Designing a nanobody against a four-helix bundle

A helical surface that mixes oily and charged side chains poses a chemical problem. A binder has to shield the hydrocarbon from water without leaving the neighboring charges buried and unpaired. The target here, a four-helix bundle protein from the Patescibacteria group, offered such a surface to a 124-residue nanobody.

Target sequence: MTKDKWHKMSLAQQMGNIGSEVYRLINSKEKGDSKSAQSSFIRALELIDLTIEDKRWKGRLFEILRLREIICNFYLDKNVYNVSVENLNKYFIPFALISNQRILQ

Starting nanobody: QVQLVESGGGLVQAGDSLRLACAASGITFNLYNMGWFRQAPGKEREYIARIRPISGSTYYADSVKGRYTISRDNAKNTAYLQMNSLKPEDTANYYCAAVSLLYLRFRESNVDYWGQGTQVTVSS

The two are predicted to dock like this:
């Protein structure tokens, strides 16, 4: 994914893609599939770092940086933020709904 | 035990090319951004390049942009630095560095592992 292509996407589209990787990460960890969990974790971080570089979202940067920390701590089995799997998945749902309803191109 | 072993340094003439390699062992290579620093005599260490594990996205310092190319081979746990159009001011000890993906930024204070360094000397 190039930076230019990513930065043409809406926040909902960016977060929808990040959320898909986080969902795969969660499922892979539950199944004990460490290779798939690692791949999804790396992809999620690379995408969210591109979103952090998108200057359109500077007003939400603390939210996005906190999300990054939550994903890292989940992958490492650390419970720093006391965020459940359910709550992590719930964070992405509104973005996925907006993306799916608006992407009729 | 974690090791980063640089190779490929040496003495060359201005205008020549060199390729440095950094072989990593004892780490999960794909969890690390790999990069290169250099330190010329009497100067502070300079961050010059970094490459991400899967996307392959790169960064270059302005001093080397257009002349140096960083790459990695994840199957061989090895990072590379291709150095073209070398100048006497590129003379330095070159260090391979690994920074965990957990850090947002690739910077010296976040380096988890260093190589021992390989000397590059460019004569006029």
């Amino acid at each position: 994914m190039t930076k230019d292509k990513w930065h043409k996407m809406s926040l909902a589209q960016q977060m929808g893609n990040i959320g898909s990787e986080v969902y795969r990460l969660i499922n892979s960890k539950e199944k004990g599939d460490s290779k798939s969990a690692q791949s999804s974790f790396i992809r999620a971080l690379e995408l969210i770092d591109l979103t952090i570089e998108d200057k359109r979202w500077k007003g939400r940067l603390f939210e996005i940086l906190r999300l990054r920390e939550i994903i890292c701590n989940f992958y490492l089995d650390k419970n720093v933020y006391n965020v459940s799997v359910e709550n992590l998945n719930k964070y992405f749902i509104p973005f996925a709904l907006i993306s799916n309803q608006r992407i009729l191109q | 035990q974690v090791q980063l072993v640089e190779s490929g340094g040496g003495l060359v003439q201005a205008g020549d090319s060199l390729r440095l390699a950094c072989a990593a062992s004892g780490i999960t290579f794909n969890l690390y951004n790999m990069g290169w620093f250099r330190q010329a005599p009497g100067k502070e260490r300079e961050y010059i390049a970094r490459i991400r594990p899967i996307s392959g996205s790169t960064y270059y310092a302005d001093s080397v942009k257009g002349r140096y190319t960083i790459s990695r081979d994840n199957a061989k746990n090895t990072a590379y630095l291709q150095m073209n159009s070398l100048k006497p001011e590129d003379t330095a000890n070159y260090y391979c560095a690994a920074v965990s993906l957990l850090y947002l930024r690739f910077r010296e204070s976040n380096v988890d592992y260093w190589g021992q360094g390989t000397q590059v000397t460019v004569s006029s």

All structures and binding outcomes described here came from computation, with none measured in the lab. Residues are numbered sequentially along each chain, without an antibody numbering scheme.

In the starting model, the nanobody's CDR1 loop rested on target Q38, F41 and I42, CDR2 hydrogen-bonded to target E46, and CDR3 reached target I42, R68, C72 and L76. Each design added mutations to the template, meaning the best nanobody so far.

1. The first design combined T28I in CDR1 with L101K in CDR3. T28 had only grazed target Q38, while L101 had packed against target I42 and made a backbone hydrogen bond to target R68. The pair was computed to be unfavorable, and the template stayed. No reliable pose emerged. Putting a charge beside the oily I42 may have been costly, but the two mutations could not be judged separately.

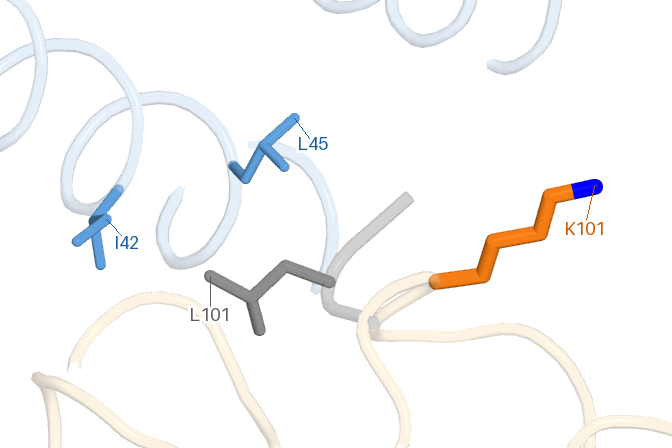
Nanobody L101K near target I42 and L45, overlaid on the template's pose, with the old side chain gray, the new one orange and target residues blue. Throughout, dashed lines are the polar contacts of just the one model drawn; the description keeps to bonds found in a majority of the models.

2. L101F replaced the same leucine, which lay against target I42, with an aromatic residue. This design was predicted to bind worse and was dropped. Its placement on the target was uncertain, but one inference is that hydrophobicity alone was not enough here and a rigid ring was too bulky.

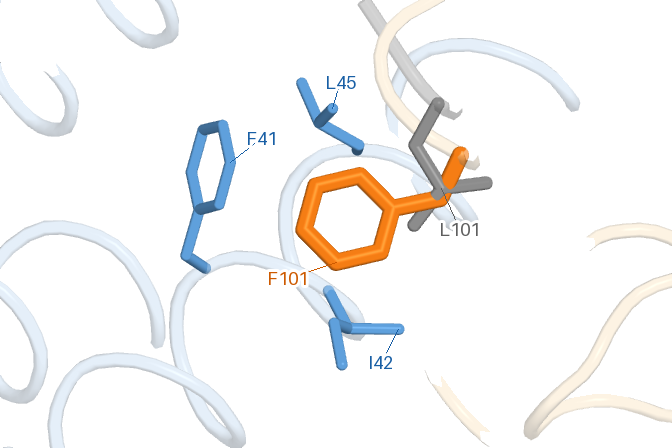
Nanobody L101F beside target F41, I42 and L45.

3. Y103F removed the hydroxyl from a CDR3 tyrosine that made only glancing contact with target R68. The mutation was predicted to be deleterious and was not kept. The model gave no dependable pose, and the tyrosine's marginal contact did not explain the loss.

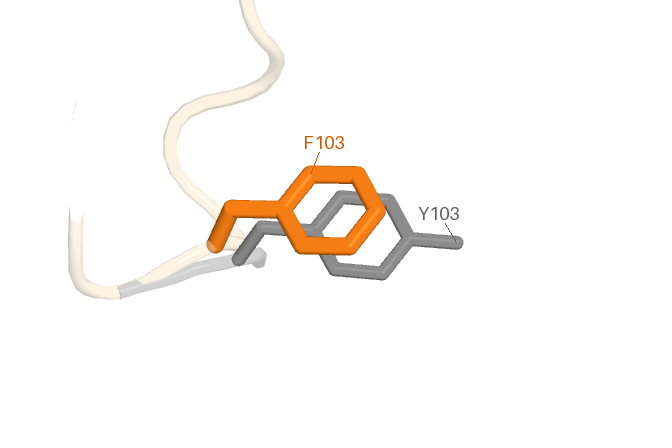
Nanobody Y103F, with no target residue near enough to be drawn.

4. In CDR2, S55N changed a serine that hydrogen-bonded to target E46 through both its backbone and its side chain. Predicted binding was reduced, so the serine stayed. The complex could not be modelled with confidence. A short hydroxyl is a good partner for a carboxylate, and the longer amide may not have fitted the same geometry.

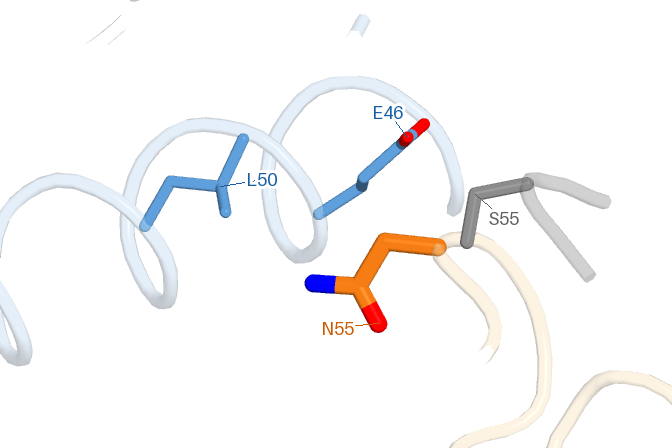
Nanobody S55N near target E46 and L50.

5. R52K exchanged one positive residue for another in CDR2, where the arginine had brushed the target's acidic E46, D49 and E53. The design was predicted to bind better and became the template. The lysine itself only skimmed E46 and D49, but nanobody I54 now packed against target R43. The slimmer side chain perhaps let the loop settle while keeping a positive charge near the acids.

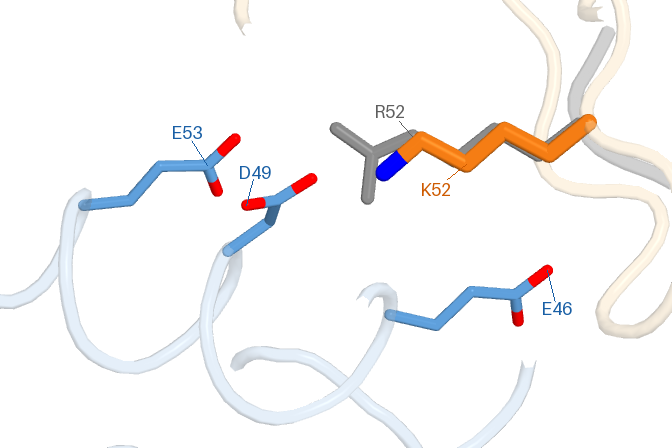
Nanobody R52K facing target E46, D49 and E53.

6. S55N was tried on the template carrying K52, in which the serine still made its backbone and side-chain hydrogen bonds to target E46. It was computed to be unfavorable and was set aside. This time there was a pose to inspect: the asparagine kept the backbone bond, but its side chain merely leaned on E46. Losing the hydroxyl's hydrogen bond was the likely cost, consistent with design 4.

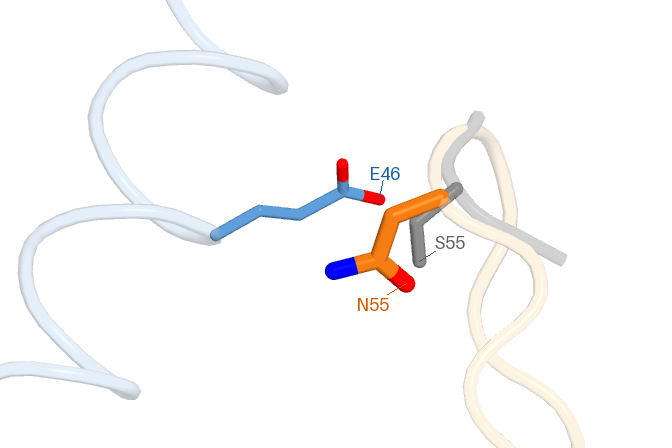
Nanobody S55N next to target E46.

7. I54L moved a methyl branch on a CDR2 residue that packed against target I42 and R43 and made a backbone hydrogen bond to target E46. Predicted binding was improved, and the leucine was carried forward. It had the same partners as the isoleucine, so the contacts did not account for the gain. Any advantage probably lay in a fine detail of fit within this particular template.

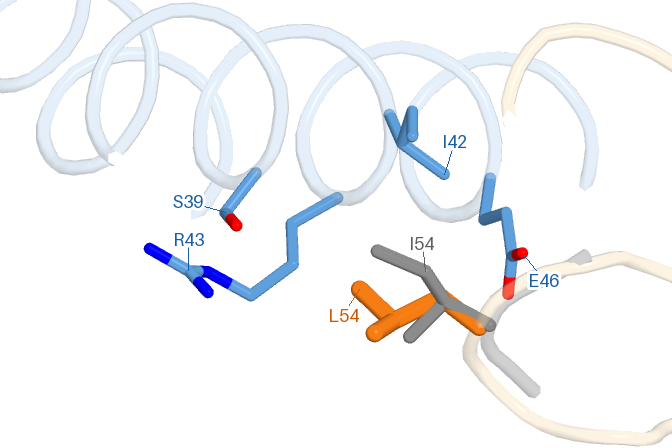
Nanobody I54L among target S39, I42, R43 and E46.

8. Next came S57N in CDR2 together with L101V in CDR3. S57 had no stable contact with the target, and L101 still sat on target I42 with its backbone bonded to target R68. The design was predicted to bind much better and became the template. N57 hydrogen-bonded to the backbone of target M1, while V101 packed against target L45 and kept the R68 bond. Elsewhere, nanobody K52 formed a salt bridge with target D49, nanobody P53 packed on target E46, and nanobody Y59 met target K3. In exchange, nanobody L31 left target F41 and Y75, and nanobody L54 left target R43. A smaller residue at 101 and a new polar anchor at 57 may have reseated the nanobody in favor of CDR2, though neither mutation could be credited alone.

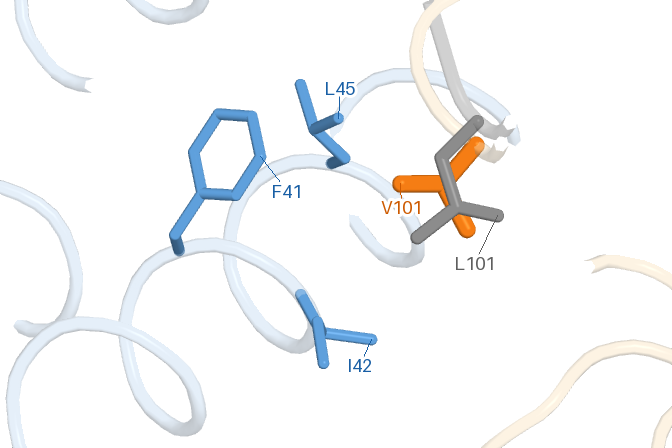
Nanobody L101V beside target F41, I42 and L45.

9. This design paired L54K with L102I. L54 had covered target I42 and bonded to target E46 through its backbone. L102, in CDR3, had packed against target F41, C72 and L76, with a backbone hydrogen bond to target R68. Predicted binding was sharply reduced, and both mutations were discarded. K54 kept the E46 bond and gained one to target S39, but it left I42 and lay against the like-charged target R43. I102 held on to C72 and R68 only, and nanobody Y59 lost its contacts with target K3 and E53. Charge repulsion and lost packing were both plausible causes.

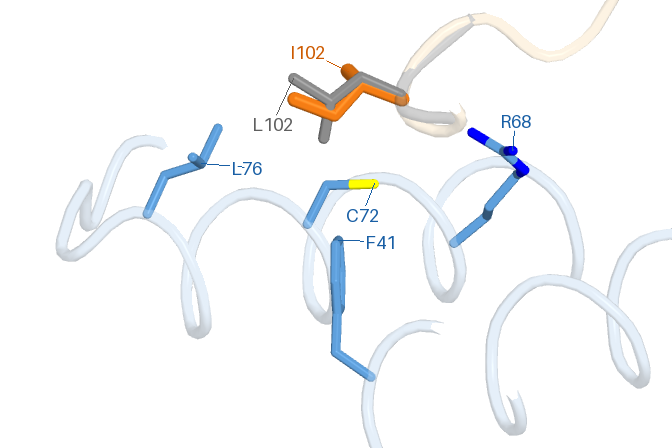
Nanobody L102I among target F41, R68, C72 and L76.

10. Y59F was combined with V101L, a return to the original leucine. Y59, in CDR2, had packed against target K3 and E53 and hydrogen-bonded to E53, while V101 had rested on target L45. The combination was computed to be strongly unfavorable, leaving the template as it was. F59 had no lasting target contact, and L101 went back to target I42. Nanobody L31 and L54 regained their earlier partners, while nanobody N57 lost target M1, P53 lost target E46 and L102 lost target F41. Much of the rearrangement in design 8 was thus undone, which could reflect the missing hydroxyl, the larger residue at 101, or both.

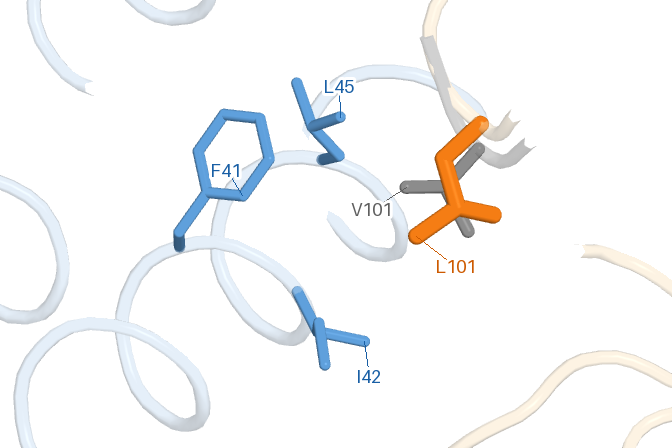
Nanobody V101L beside target F41, I42 and L45.

11. L31Y and L54S altered two leucines that shared target I42. L31 had also packed against target Q38, and L54 had bonded to target E46 through its backbone. The design was predicted to bind worse and was not adopted. The nanobody took a different pose, with Y31 on target I93 and L97 and S54 just reaching target Q101. Removing both leucines from I42 may have weakened the original site, although their separate effects were unknown.

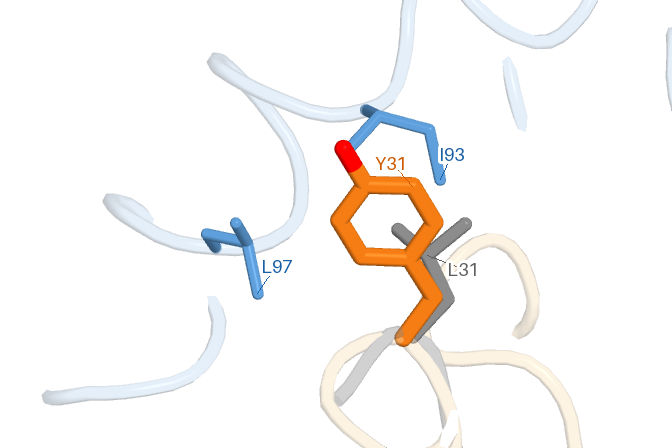
Nanobody L31Y with target I93 and L97, shown with the template overlaid on the variant's pose.

12. L54R changed only the leucine that packed against target I42 and bonded by its backbone to target E46. It was predicted to be highly deleterious, and L54 was retained. The pose again changed, with the arginine lying on target L97. As with the lysine in design 9, a positive charge seemed poorly suited to a spot between the target's hydrophobic I42 and cationic R43.

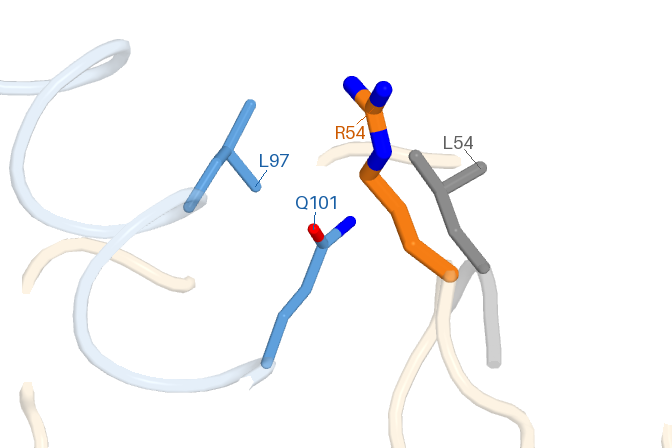
Nanobody L54R with target L97 and Q101, shown with the template overlaid on the variant's pose.

13. L102V shortened the CDR3 leucine that touched target F41, C72 and L76 and made a backbone bond to target R68. Predicted binding was essentially unchanged, so the template stood. The valine kept C72 and R68 but gave up F41 and L76, and nanobody Y59 slipped off target K3. Those contacts were apparently dispensable. Because I102 had shown the same reduced packing, this pointed to L54K as the likelier problem in design 9.

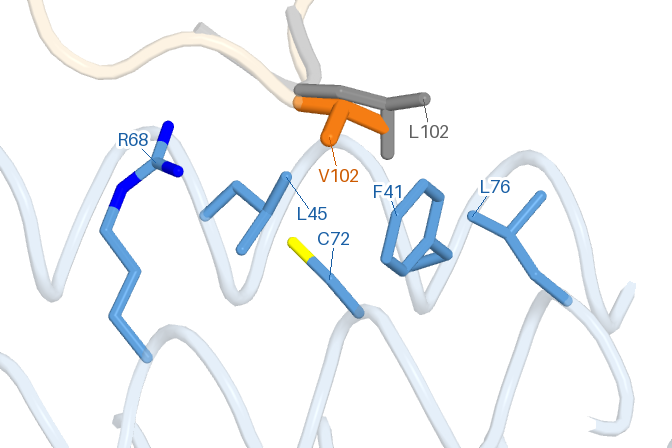
Nanobody L102V among target F41, L45, R68, C72 and L76.

14. L54I restored the starting residue at the position that packed against target I42 and bonded to target E46. The mutation was predicted to be neutral, and the leucine stayed. Isoleucine kept both interactions and also packed against E46. The preference seen in design 7 evidently depended on the surrounding interface, and here either aliphatic residue appeared to serve.

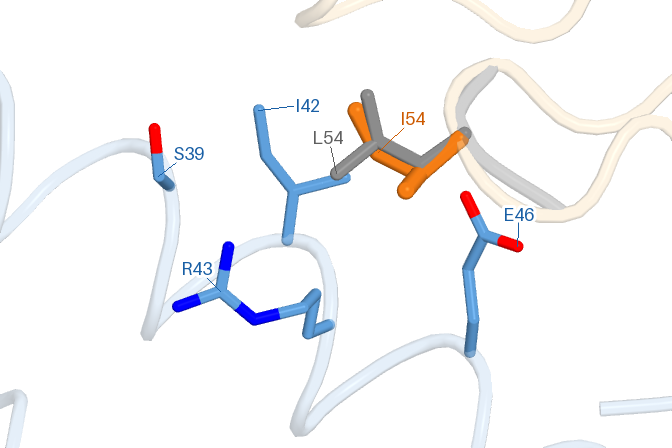
Nanobody L54I among target S39, I42, R43 and E46.

15. Y103E put an acid in place of the CDR3 tyrosine at the fringe of target R68. The design was predicted to bind about as well as the template and did not replace it. Despite its opposite charge, the glutamate only grazed R68 and formed no salt bridge. The position seemed peripheral, which left the result of Y103F on the earlier template unexplained.

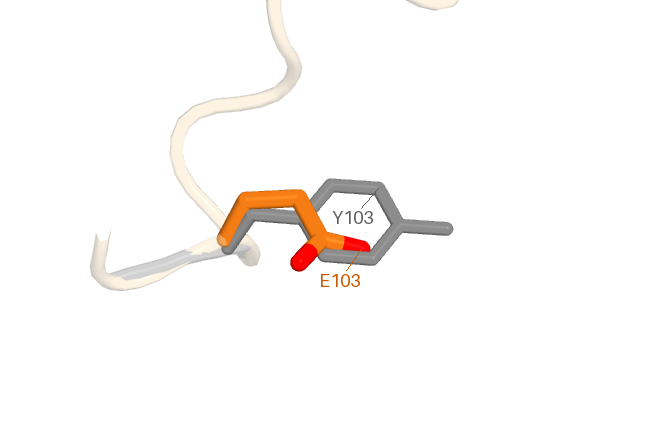
Nanobody Y103E, with no target residue within drawing range.

16. L104P introduced proline into CDR3 in place of a leucine that packed against target I52 and R68. It was computed to be neutral and was not carried forward. The proline stayed against R68 and traded I52 for target L65, so one nonpolar contact probably made up for the other.

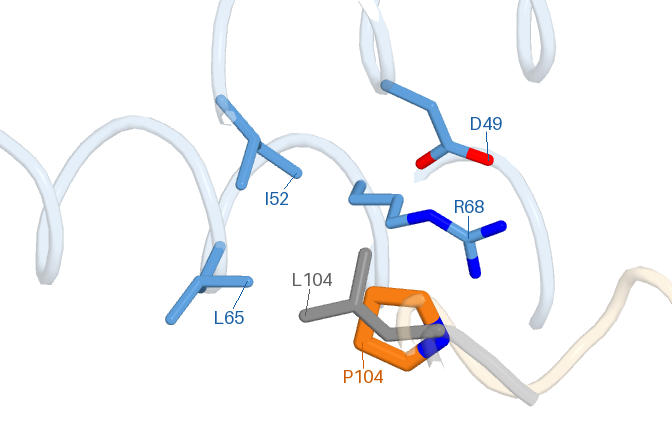
Nanobody L104P near target D49, I52, L65 and R68.

The best nanobody overall was design 8, carrying R52K, I54L, S57N and L101V. It was predicted to bind much better than the starting nanobody, and its interface was modelled with confidence.

Final sequence: QVQLVESGGGLVQAGDSLRLACAASGITFNLYNMGWFRQAPGKEREYIARIKPLSGNTYYADSVKGRYTISRDNAKNTAYLQMNSLKPEDTANYYCAAVSVLYLRFRESNVDYWGQGTQVTVSS

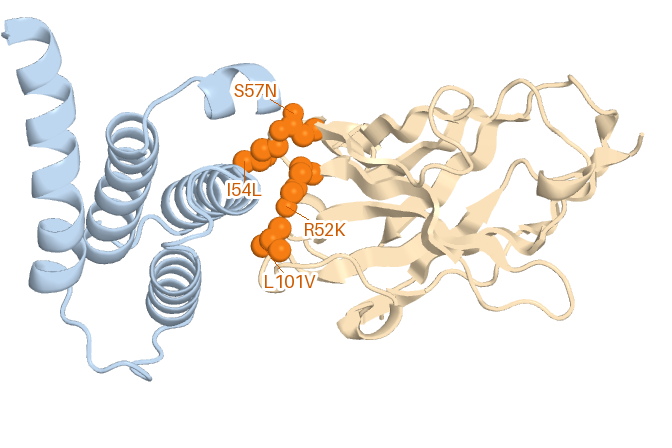
The final complex, with the target pale blue, the nanobody pale orange and the side chains that differ from the start shown as orange spheres.

For this target, the predictions favored modest aliphatic side chains on the hydrophobic patch. Nanobody L31 and either leucine or isoleucine at 54 covered target I42, and V101 sat on target L45. Leucine or valine at 102 met target C72, and leucine or proline was tolerated at 104. The backbones of nanobody residues 101 and 102 held target R68.

On the polar side, the predictions favored well-placed partners in CDR2: serine at 55 for target E46 and lysine at 52 for target D49. The best model also had nanobody N57 bonded to the backbone of target M1, the backbone of nanobody T58 to target K3, and nanobody Y59 to target E53. The contributions of N57, Y59 and V101 were never isolated, so they are best kept together.

The clearest things to avoid were a positive charge at nanobody position 54, asparagine at 55 and phenylalanine at 101. Phenylalanine at 103 was also disfavored on the starting template, and lysine at 101, serine at 54, tyrosine at 31 and phenylalanine at 59 each appeared only in pairs predicted to bind worse.